# Substitutions in a nanobody against the KEOPS Pcc1-like subunit

The target is an archaeal Pcc1-like subunit of the KEOPS complex.

Target sequence: MKKAKIEIVFDCEEEAKLVENSVKPEVRDNVPKSKVGMQRESNLLFLFIESEDVSSLRAACNSYLKWVDTVIRLRREMENLRKTTSL

Starting nanobody, numbered sequentially along the chain: QVQLVETGGGLVQPGGSLRLSCTASGFTVISSPMTWYRQAPGKQRELVAVIFGRSGITNYTDSVRGRFTISRDNTKNMVYLQMNSLKPEDTAVYYCNVYGDDSWGQGTQVTVSS

Computed backbone of the complex, before any changes:
Amino acid sequence: MKKAKIEIVFDCEEEAKLVENSVKPEVRDNVPKSKVGMQRESNLLFLFIESEDVSSLRAACNSYLKWVDTVIRLRREMENLRKTTSL
Amino acid sequence: QVQLVETGGGLVQPGGSLRLSCTASGFTVISSPMTWYRQAPGKQRELVAVIFGRSGITNYTDSVRGRFTISRDNTKNMVYLQMNSLKPEDTAVYYCNVYGDDSWGQGTQVTVSS
């Protein structure tokens, strides 16, 4: 059994809440051979990942970090459009 | 192979409504960050709306918020854009896409003109 704990620090609580809500359903349904937990405290998000082996642990970590990155990039792209229009 | 087919565009008067459809193949829409983009003549393609994977959380640019609604039918592997209270400024070719993917469909033309 291999374990990882990932702490992600966001700019603000609102961003952390968005990521938590967007990623939580993916945690429940998408990762074979792994157990994944998630907890948020203010602007901090913690991922707790347990896998049968190192290869499965690496795959699980990469999958969730990619999903987190996707959510952040989309939010920032939408936010940048708003900033552009509000001269 | 990712393939996307947009339909439902047309000519409509200001204040009218249209519903765009996107038929997806080669992937499952529920596990993907699905987006709608639009490109007006002489302008760059711009993001309009997003629906996140399994969460189903949606977001919109300010110019369409409250008027457009992105949705999906996971059993048909389809994504929709309901466009209400259309304005001339909404005139564009509309594209659906998987966020971050290089595969684009033909798009569907929406024209809002009196």

All structures and binding effects described here come from computation, not from experiment.

## Trial 1: F52K

With F52K in CDR2, the nanobody is predicted to bind worse than the starting design, which is the initial baseline. F52 rests against target V71 and L74, both hydrophobic helix residues, whereas the lysine variant has no reliable modelled pose. Replacing an aromatic ring with a flexible, charged chain probably leaves this nonpolar patch poorly covered.

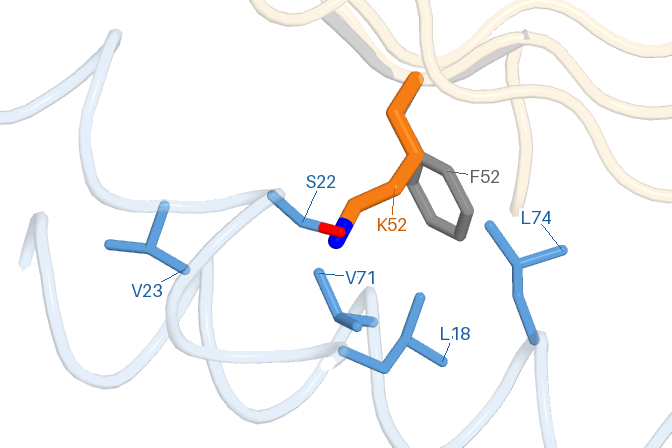
F52K overlaid on the earlier pose near target S22, V71 and L74, with the old side chain gray, the new one orange and target residues blue. The close-ups each come from a single predicted structure, whose polar contacts are dashed; the description keeps to bonds found in a majority of the models.

## Trial 2: R54K

The CDR2 substitution R54K leaves predicted affinity about the same, and the baseline keeps arginine. R54 lies against target E26, forming a salt bridge and a backbone hydrogen bond with it. K54 retains the backbone bond and loses the salt bridge, but it touches target P25, E26 and D29 and hydrogen-bonds to N30. The new contacts may compensate for the lost one, and either basic side chain suits this acidic stretch.

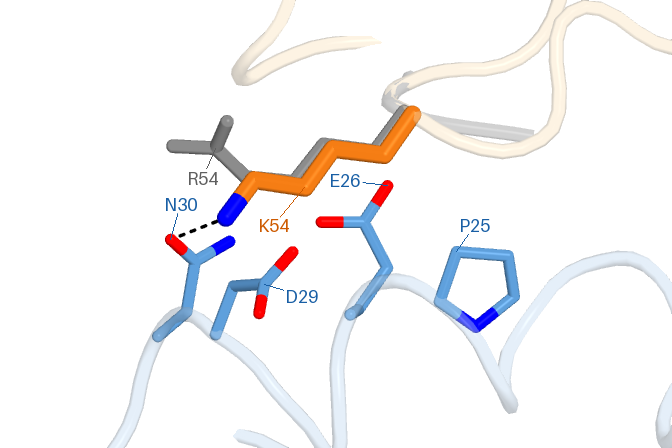
R54K beside target P25, E26, D29 and N30.

## Trial 3: Y99L

Predicted affinity decreases with Y99L in CDR3. The tyrosine sits against target R73 and L74 and makes a hydrogen bond to E77. With leucine, the model cannot place the nanobody with confidence. Leucine is hydrophobic but lacks both the broad ring and the hydroxyl, so nonpolar character alone seems insufficient here.

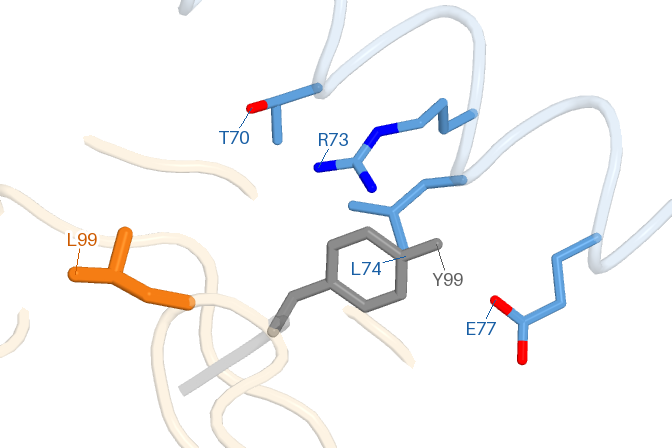
Y99L overlaid on the earlier pose, with target T70, R73, L74 and E77.

## Trial 4: V50Q, F52L and R54N

Together, the CDR2 substitutions V50Q, F52L and R54N make binding less likely, by the model. In the baseline, V50 contacts target L74 and M78, F52 contacts V71 and L74, and R54 pairs with E26. The variant, whose pose is uncertain, brings a polar amide to a hydrophobic surface, removes an aromatic ring and gives up a positive charge. Any of these could be costly, and their effects cannot be separated.

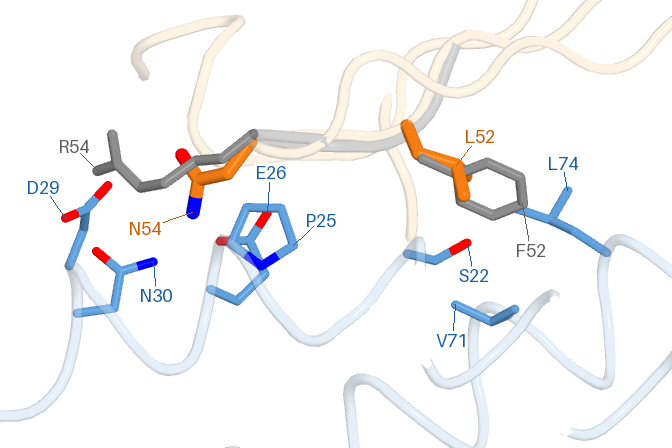
R54N and F52L overlaid on the earlier pose, near target P25, E26, V71 and L74.

## Trial 5: Y99N

The Y99N variant is predicted to bind worse. No dependable pose replaces the one in which tyrosine meets target R73, L74 and E77. Asparagine can form hydrogen bonds, but it is much shorter and offers little nonpolar surface. Taken with Y99L, this suggests that the site benefits from the reach and flat face of tyrosine.

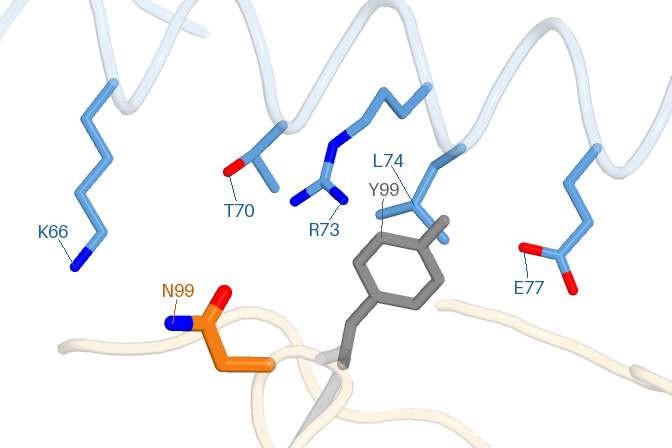
Y99N overlaid on the earlier pose, among target T70, R73, L74 and E77.

## Trial 6: P33R, F52Y and N59P

Combining P33R in CDR1 with F52Y and N59P in CDR2 lowers predicted affinity. The original residues touch target W67 and T70 (P33), V71 and L74 (F52), and M78 (N59), while the variant's placement is unresolved. Arginine may crowd the space beside W67, and proline may disturb the backbone at position 59. The trial does not show which substitution is responsible.

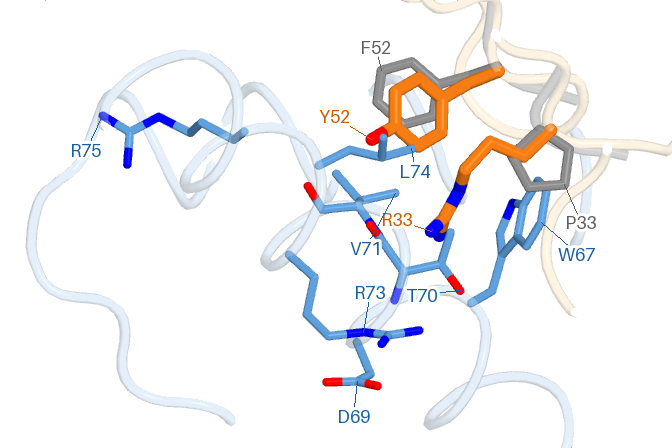
F52Y and P33R overlaid on the earlier pose, with target W67, T70, V71 and L74.

## Trial 7: G53S

By the model, G53S in CDR2 makes the nanobody less likely to bind. G53 only grazes target E26 and W67, and the serine variant yields no trustworthy pose, so the contacts explain little. The loop may need a backbone conformation that glycine adopts easily, or it may have no room for a side chain.

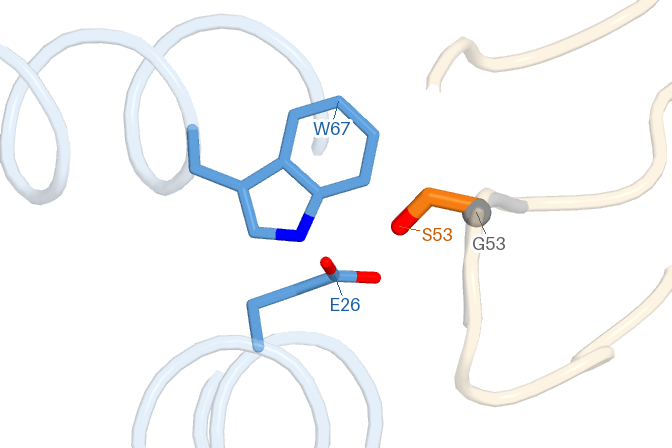
G53S overlaid on the earlier pose, near target E26 and W67.

## Trial 8: Y99M

Y99M also decreases predicted affinity. Methionine is long and flexible, but it cannot reproduce the tyrosine's ring against target R73 and L74 or its hydrogen bond to E77, and the modelled complex is unreliable. Leucine, asparagine and methionine differ in polarity and shape, so their shared outcome points to the loss of tyrosine itself.

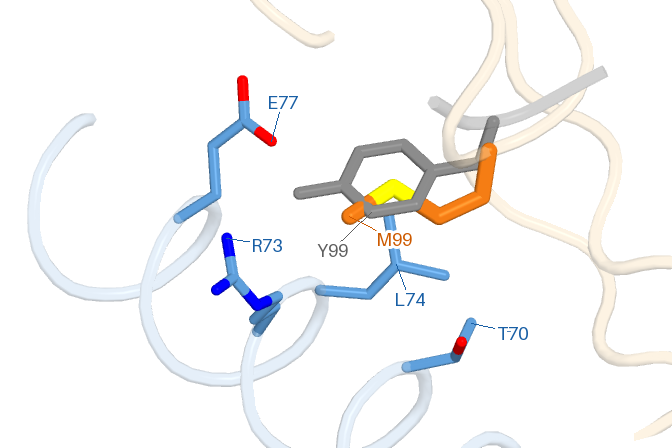
Y99M with target T70, R73, L74 and E77.

## Trial 9: T35Y

A nanobody carrying T35Y in CDR1 is predicted to bind worse. T35 makes only light contact with target L74, and with tyrosine there the model settles on no convincing arrangement. Binder V50, F52 and Y99 already surround L74, so another large ring may not fit.

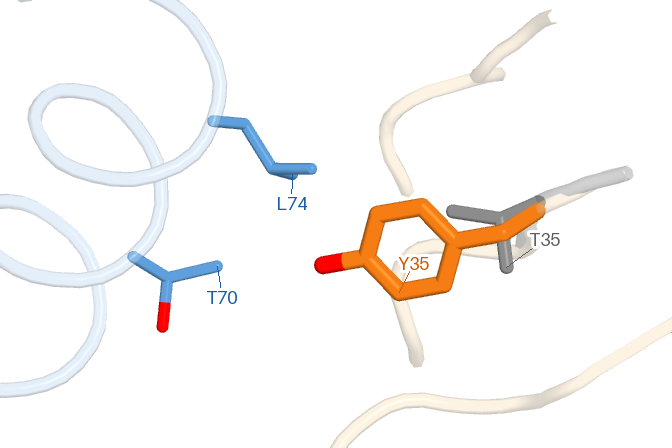
T35Y overlaid on the earlier pose, beside target T70 and L74.

## Trial 10: P33A

Predicted affinity increases with P33A in CDR1, and this variant becomes the baseline. Proline sits against target W67 and T70, whereas alanine only brushes W67, T70 and L74. Elsewhere, binder R54 gains contact with target D29. Lighter contact at position 33 does not itself explain the improvement, but a smaller, less constrained residue may let the neighbouring loops settle more favorably.

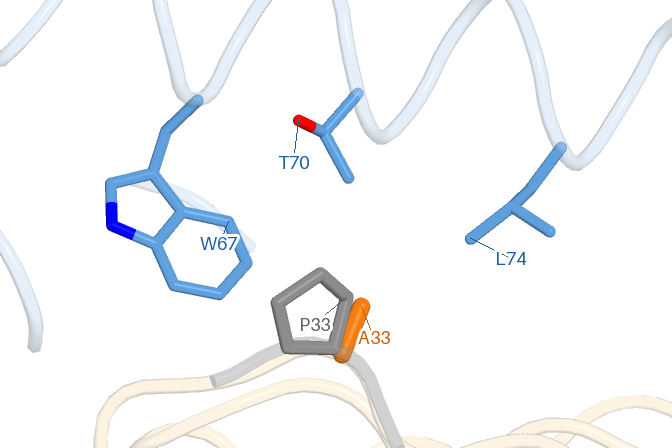
P33A next to target W67, T70 and L74.

## Trial 11: A33M, I57L and Y99R

With A33M, I57L and Y99R, the nanobody is predicted to bind far worse than the P33A baseline. There, A33 lies lightly against target W67, T70 and L74, I57 in CDR2 touches N21 and S22, and Y99 meets R73, L74 and E77. The variant has no well-defined pose. It restores bulk at position 33, alters the branching at 57 and puts a positive charge near target R73. Losing Y99 is a plausible contributor given the earlier single substitutions, but it is not isolated here.

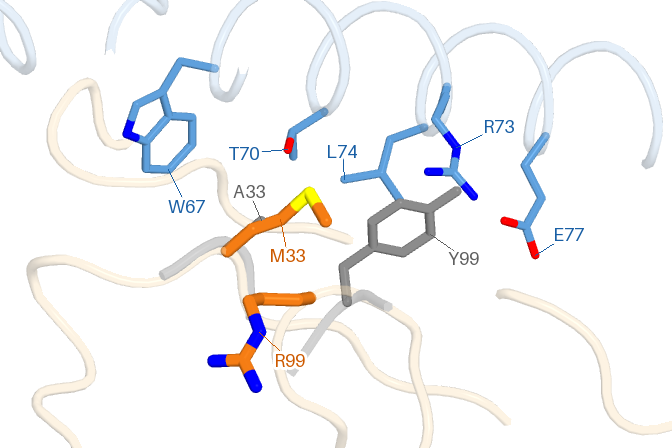
Y99R and A33M overlaid on the earlier pose, with target W67, T70, R73, L74 and E77.

## Trial 12: F52Y

On its own, F52Y is predicted to improve binding, and it joins P33A in the baseline. Tyrosine preserves the phenylalanine's contacts with target V71 and L74. Around it, binder A33 closes on target W67, T35 on L74 and Y99 on T70, while binder I57 loses contact with S22.

The ring appears to keep the hydrophobic patch covered while the interface adjusts, and no hydrogen bond from the added hydroxyl is evident. F52Y is also part of the unfavorable combination in trial 6, which shows that a group's outcome need not apply to each member.

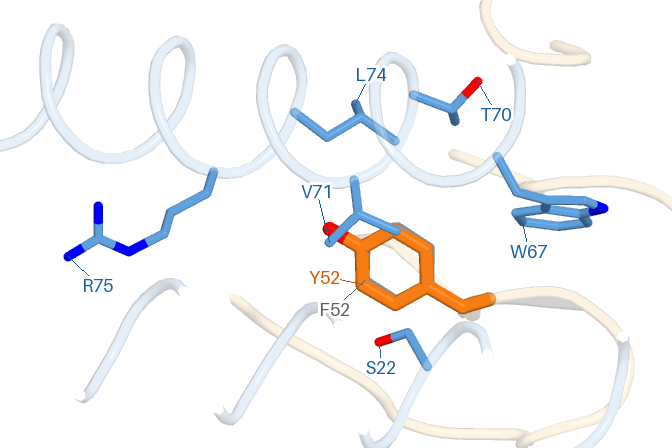
F52Y among target S22, W67, T70, V71, L74 and R75.

## Trial 13: N59T

The CDR2 substitution N59T raises predicted affinity and is carried forward. Asparagine touches target M78, while threonine reaches both L18 and M78. Its methyl group probably suits these nonpolar side chains better than an amide does. The improvement comes even though framework residue T61 loses its contact with target L81.

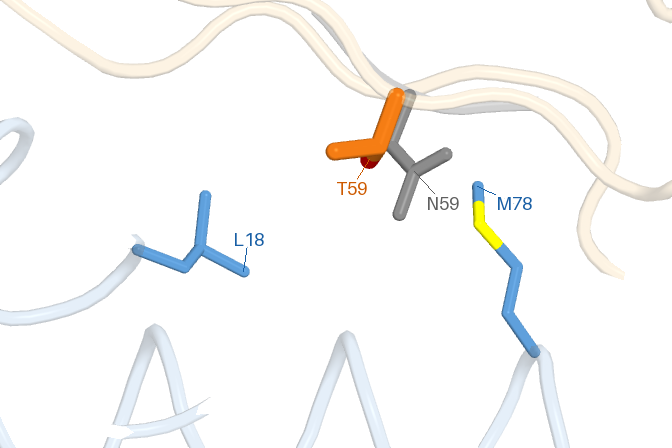
N59T beside target L18 and M78.

## Trial 14: I30Y, S31T and D101N

The model rates binding as more likely with I30Y and S31T in CDR1 and D101N in CDR3, and all three enter the baseline. Positions 30 and 101 have no persistent target contact before or after, and position 31 only skims target W67 as either serine or threonine. The contacts therefore do not account for the gain. Loop conformation or the removal of a negative charge could matter, but no single substitution can be credited.

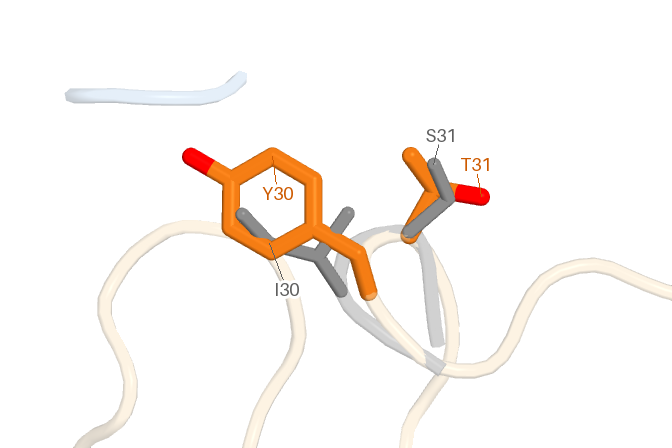
S31T and I30Y, with no target residue close enough to be drawn.

## Trial 15: R54V, T59E and Y99W

Predicted affinity decreases sharply with R54V, T59E and Y99W. V54 touches target P25 and E26 and keeps the backbone hydrogen bond, but the salt bridge to E26 is gone. T59 has only light contact with target L18 and M78 in this baseline, while E59 lies against both and forms a salt bridge with R75. W99 contacts target T70, R73 and L74, as tyrosine does. Elsewhere, binder I57 regains target S22 and binder A33 loses its hold on W67.

Added contacts evidently do not ensure better predicted binding. Removing the positive charge near E26, placing a carboxylate against nonpolar residues and enlarging the ring at 99 are all possible causes.

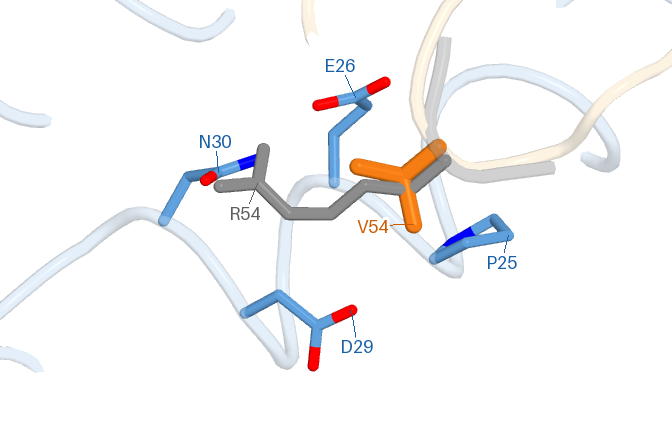
R54V beside target P25, E26, D29 and N30.

## Trial 16: R54Q, S55F and Y99W

The variant with R54Q, S55F and Y99W is predicted to bind far worse, so the baseline is unchanged. In the baseline, R54 pairs with target E26, S55 in CDR2 fits against S22 and P25, and Y99 covers T70, R73 and L74. The variant cannot be positioned with confidence. Glutamine removes the charge, and phenylalanine may be too large for the serine's site. Like trial 15, this one combines Y99W with a neutral residue at 54, so neither trial separates those changes.

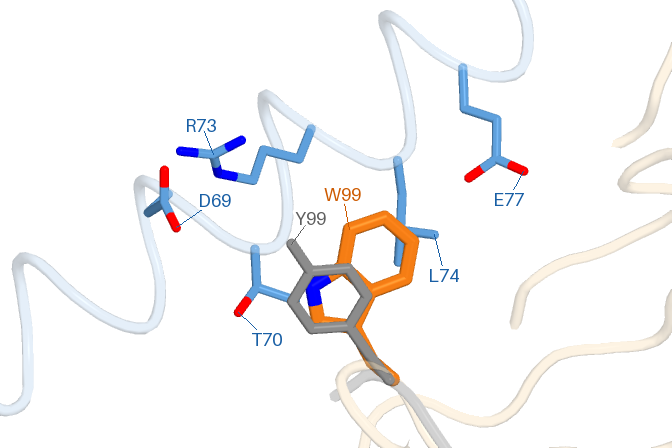
Y99W overlaid on the earlier pose, with target D69, T70, R73, L74 and E77.

## Final design

The best design is the one from trial 14, carrying I30Y, S31T, P33A, F52Y, N59T and D101N. It is predicted to bind far better than the starting nanobody, and its modelled interface is moderately confident.

Final sequence: QVQLVETGGGLVQPGGSLRLSCTASGFTVYTSAMTWYRQAPGKQRELVAVIYGRSGITTYTDSVRGRFTISRDNTKNMVYLQMNSLKPEDTAVYYCNVYGNDSWGQGTQVTVSS

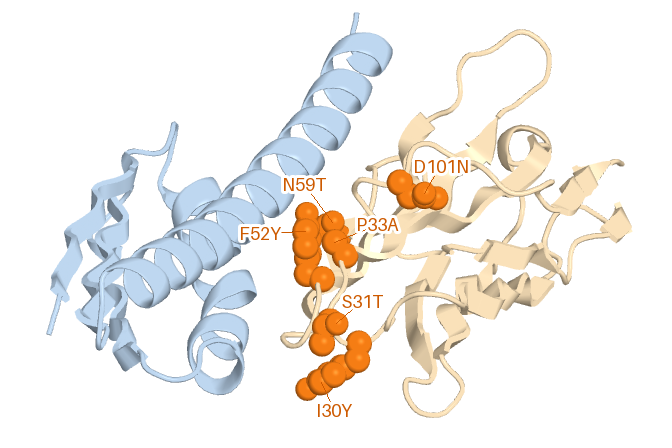
The final complex, with the target pale blue, the nanobody pale orange and side chains that differ from the start shown as orange spheres.

## What the predictions favor

The predictions favor nonpolar and aromatic coverage of the target's helical surface around L74, which binder T35, V50, Y52 and Y99 all contact. Tyrosine is the preferred residue tested at 52, where it also meets target S22 and V71, and at 99, where it also meets T70 and R73. Small residues are favored nearby: alanine at 33 against target W67, threonine at 35 and glycine at 53. Threonine is preferred to asparagine at 59, near target L18 and M78.

Beside target E26, arginine and lysine do about equally well at binder position 54, and neutral replacements appear only in unfavorable combinations. Binder S55 contacts target S22 and P25, and I57 contacts N21. The framework also contributes in the final model, though these residues are not varied: Y37 hydrogen-bonds to target E77, L47 lies against E77 and M78, E46 touches L81, and D62 forms a salt bridge with R82.

The single substitutions argue against lysine at 52, serine at 53, tyrosine at 35, and leucine, asparagine or methionine at 99. Bulky residues at 33 or 55, proline or glutamate at 59, and arginine or tryptophan at 99 also warrant caution, although the predictions against them come only from combined changes.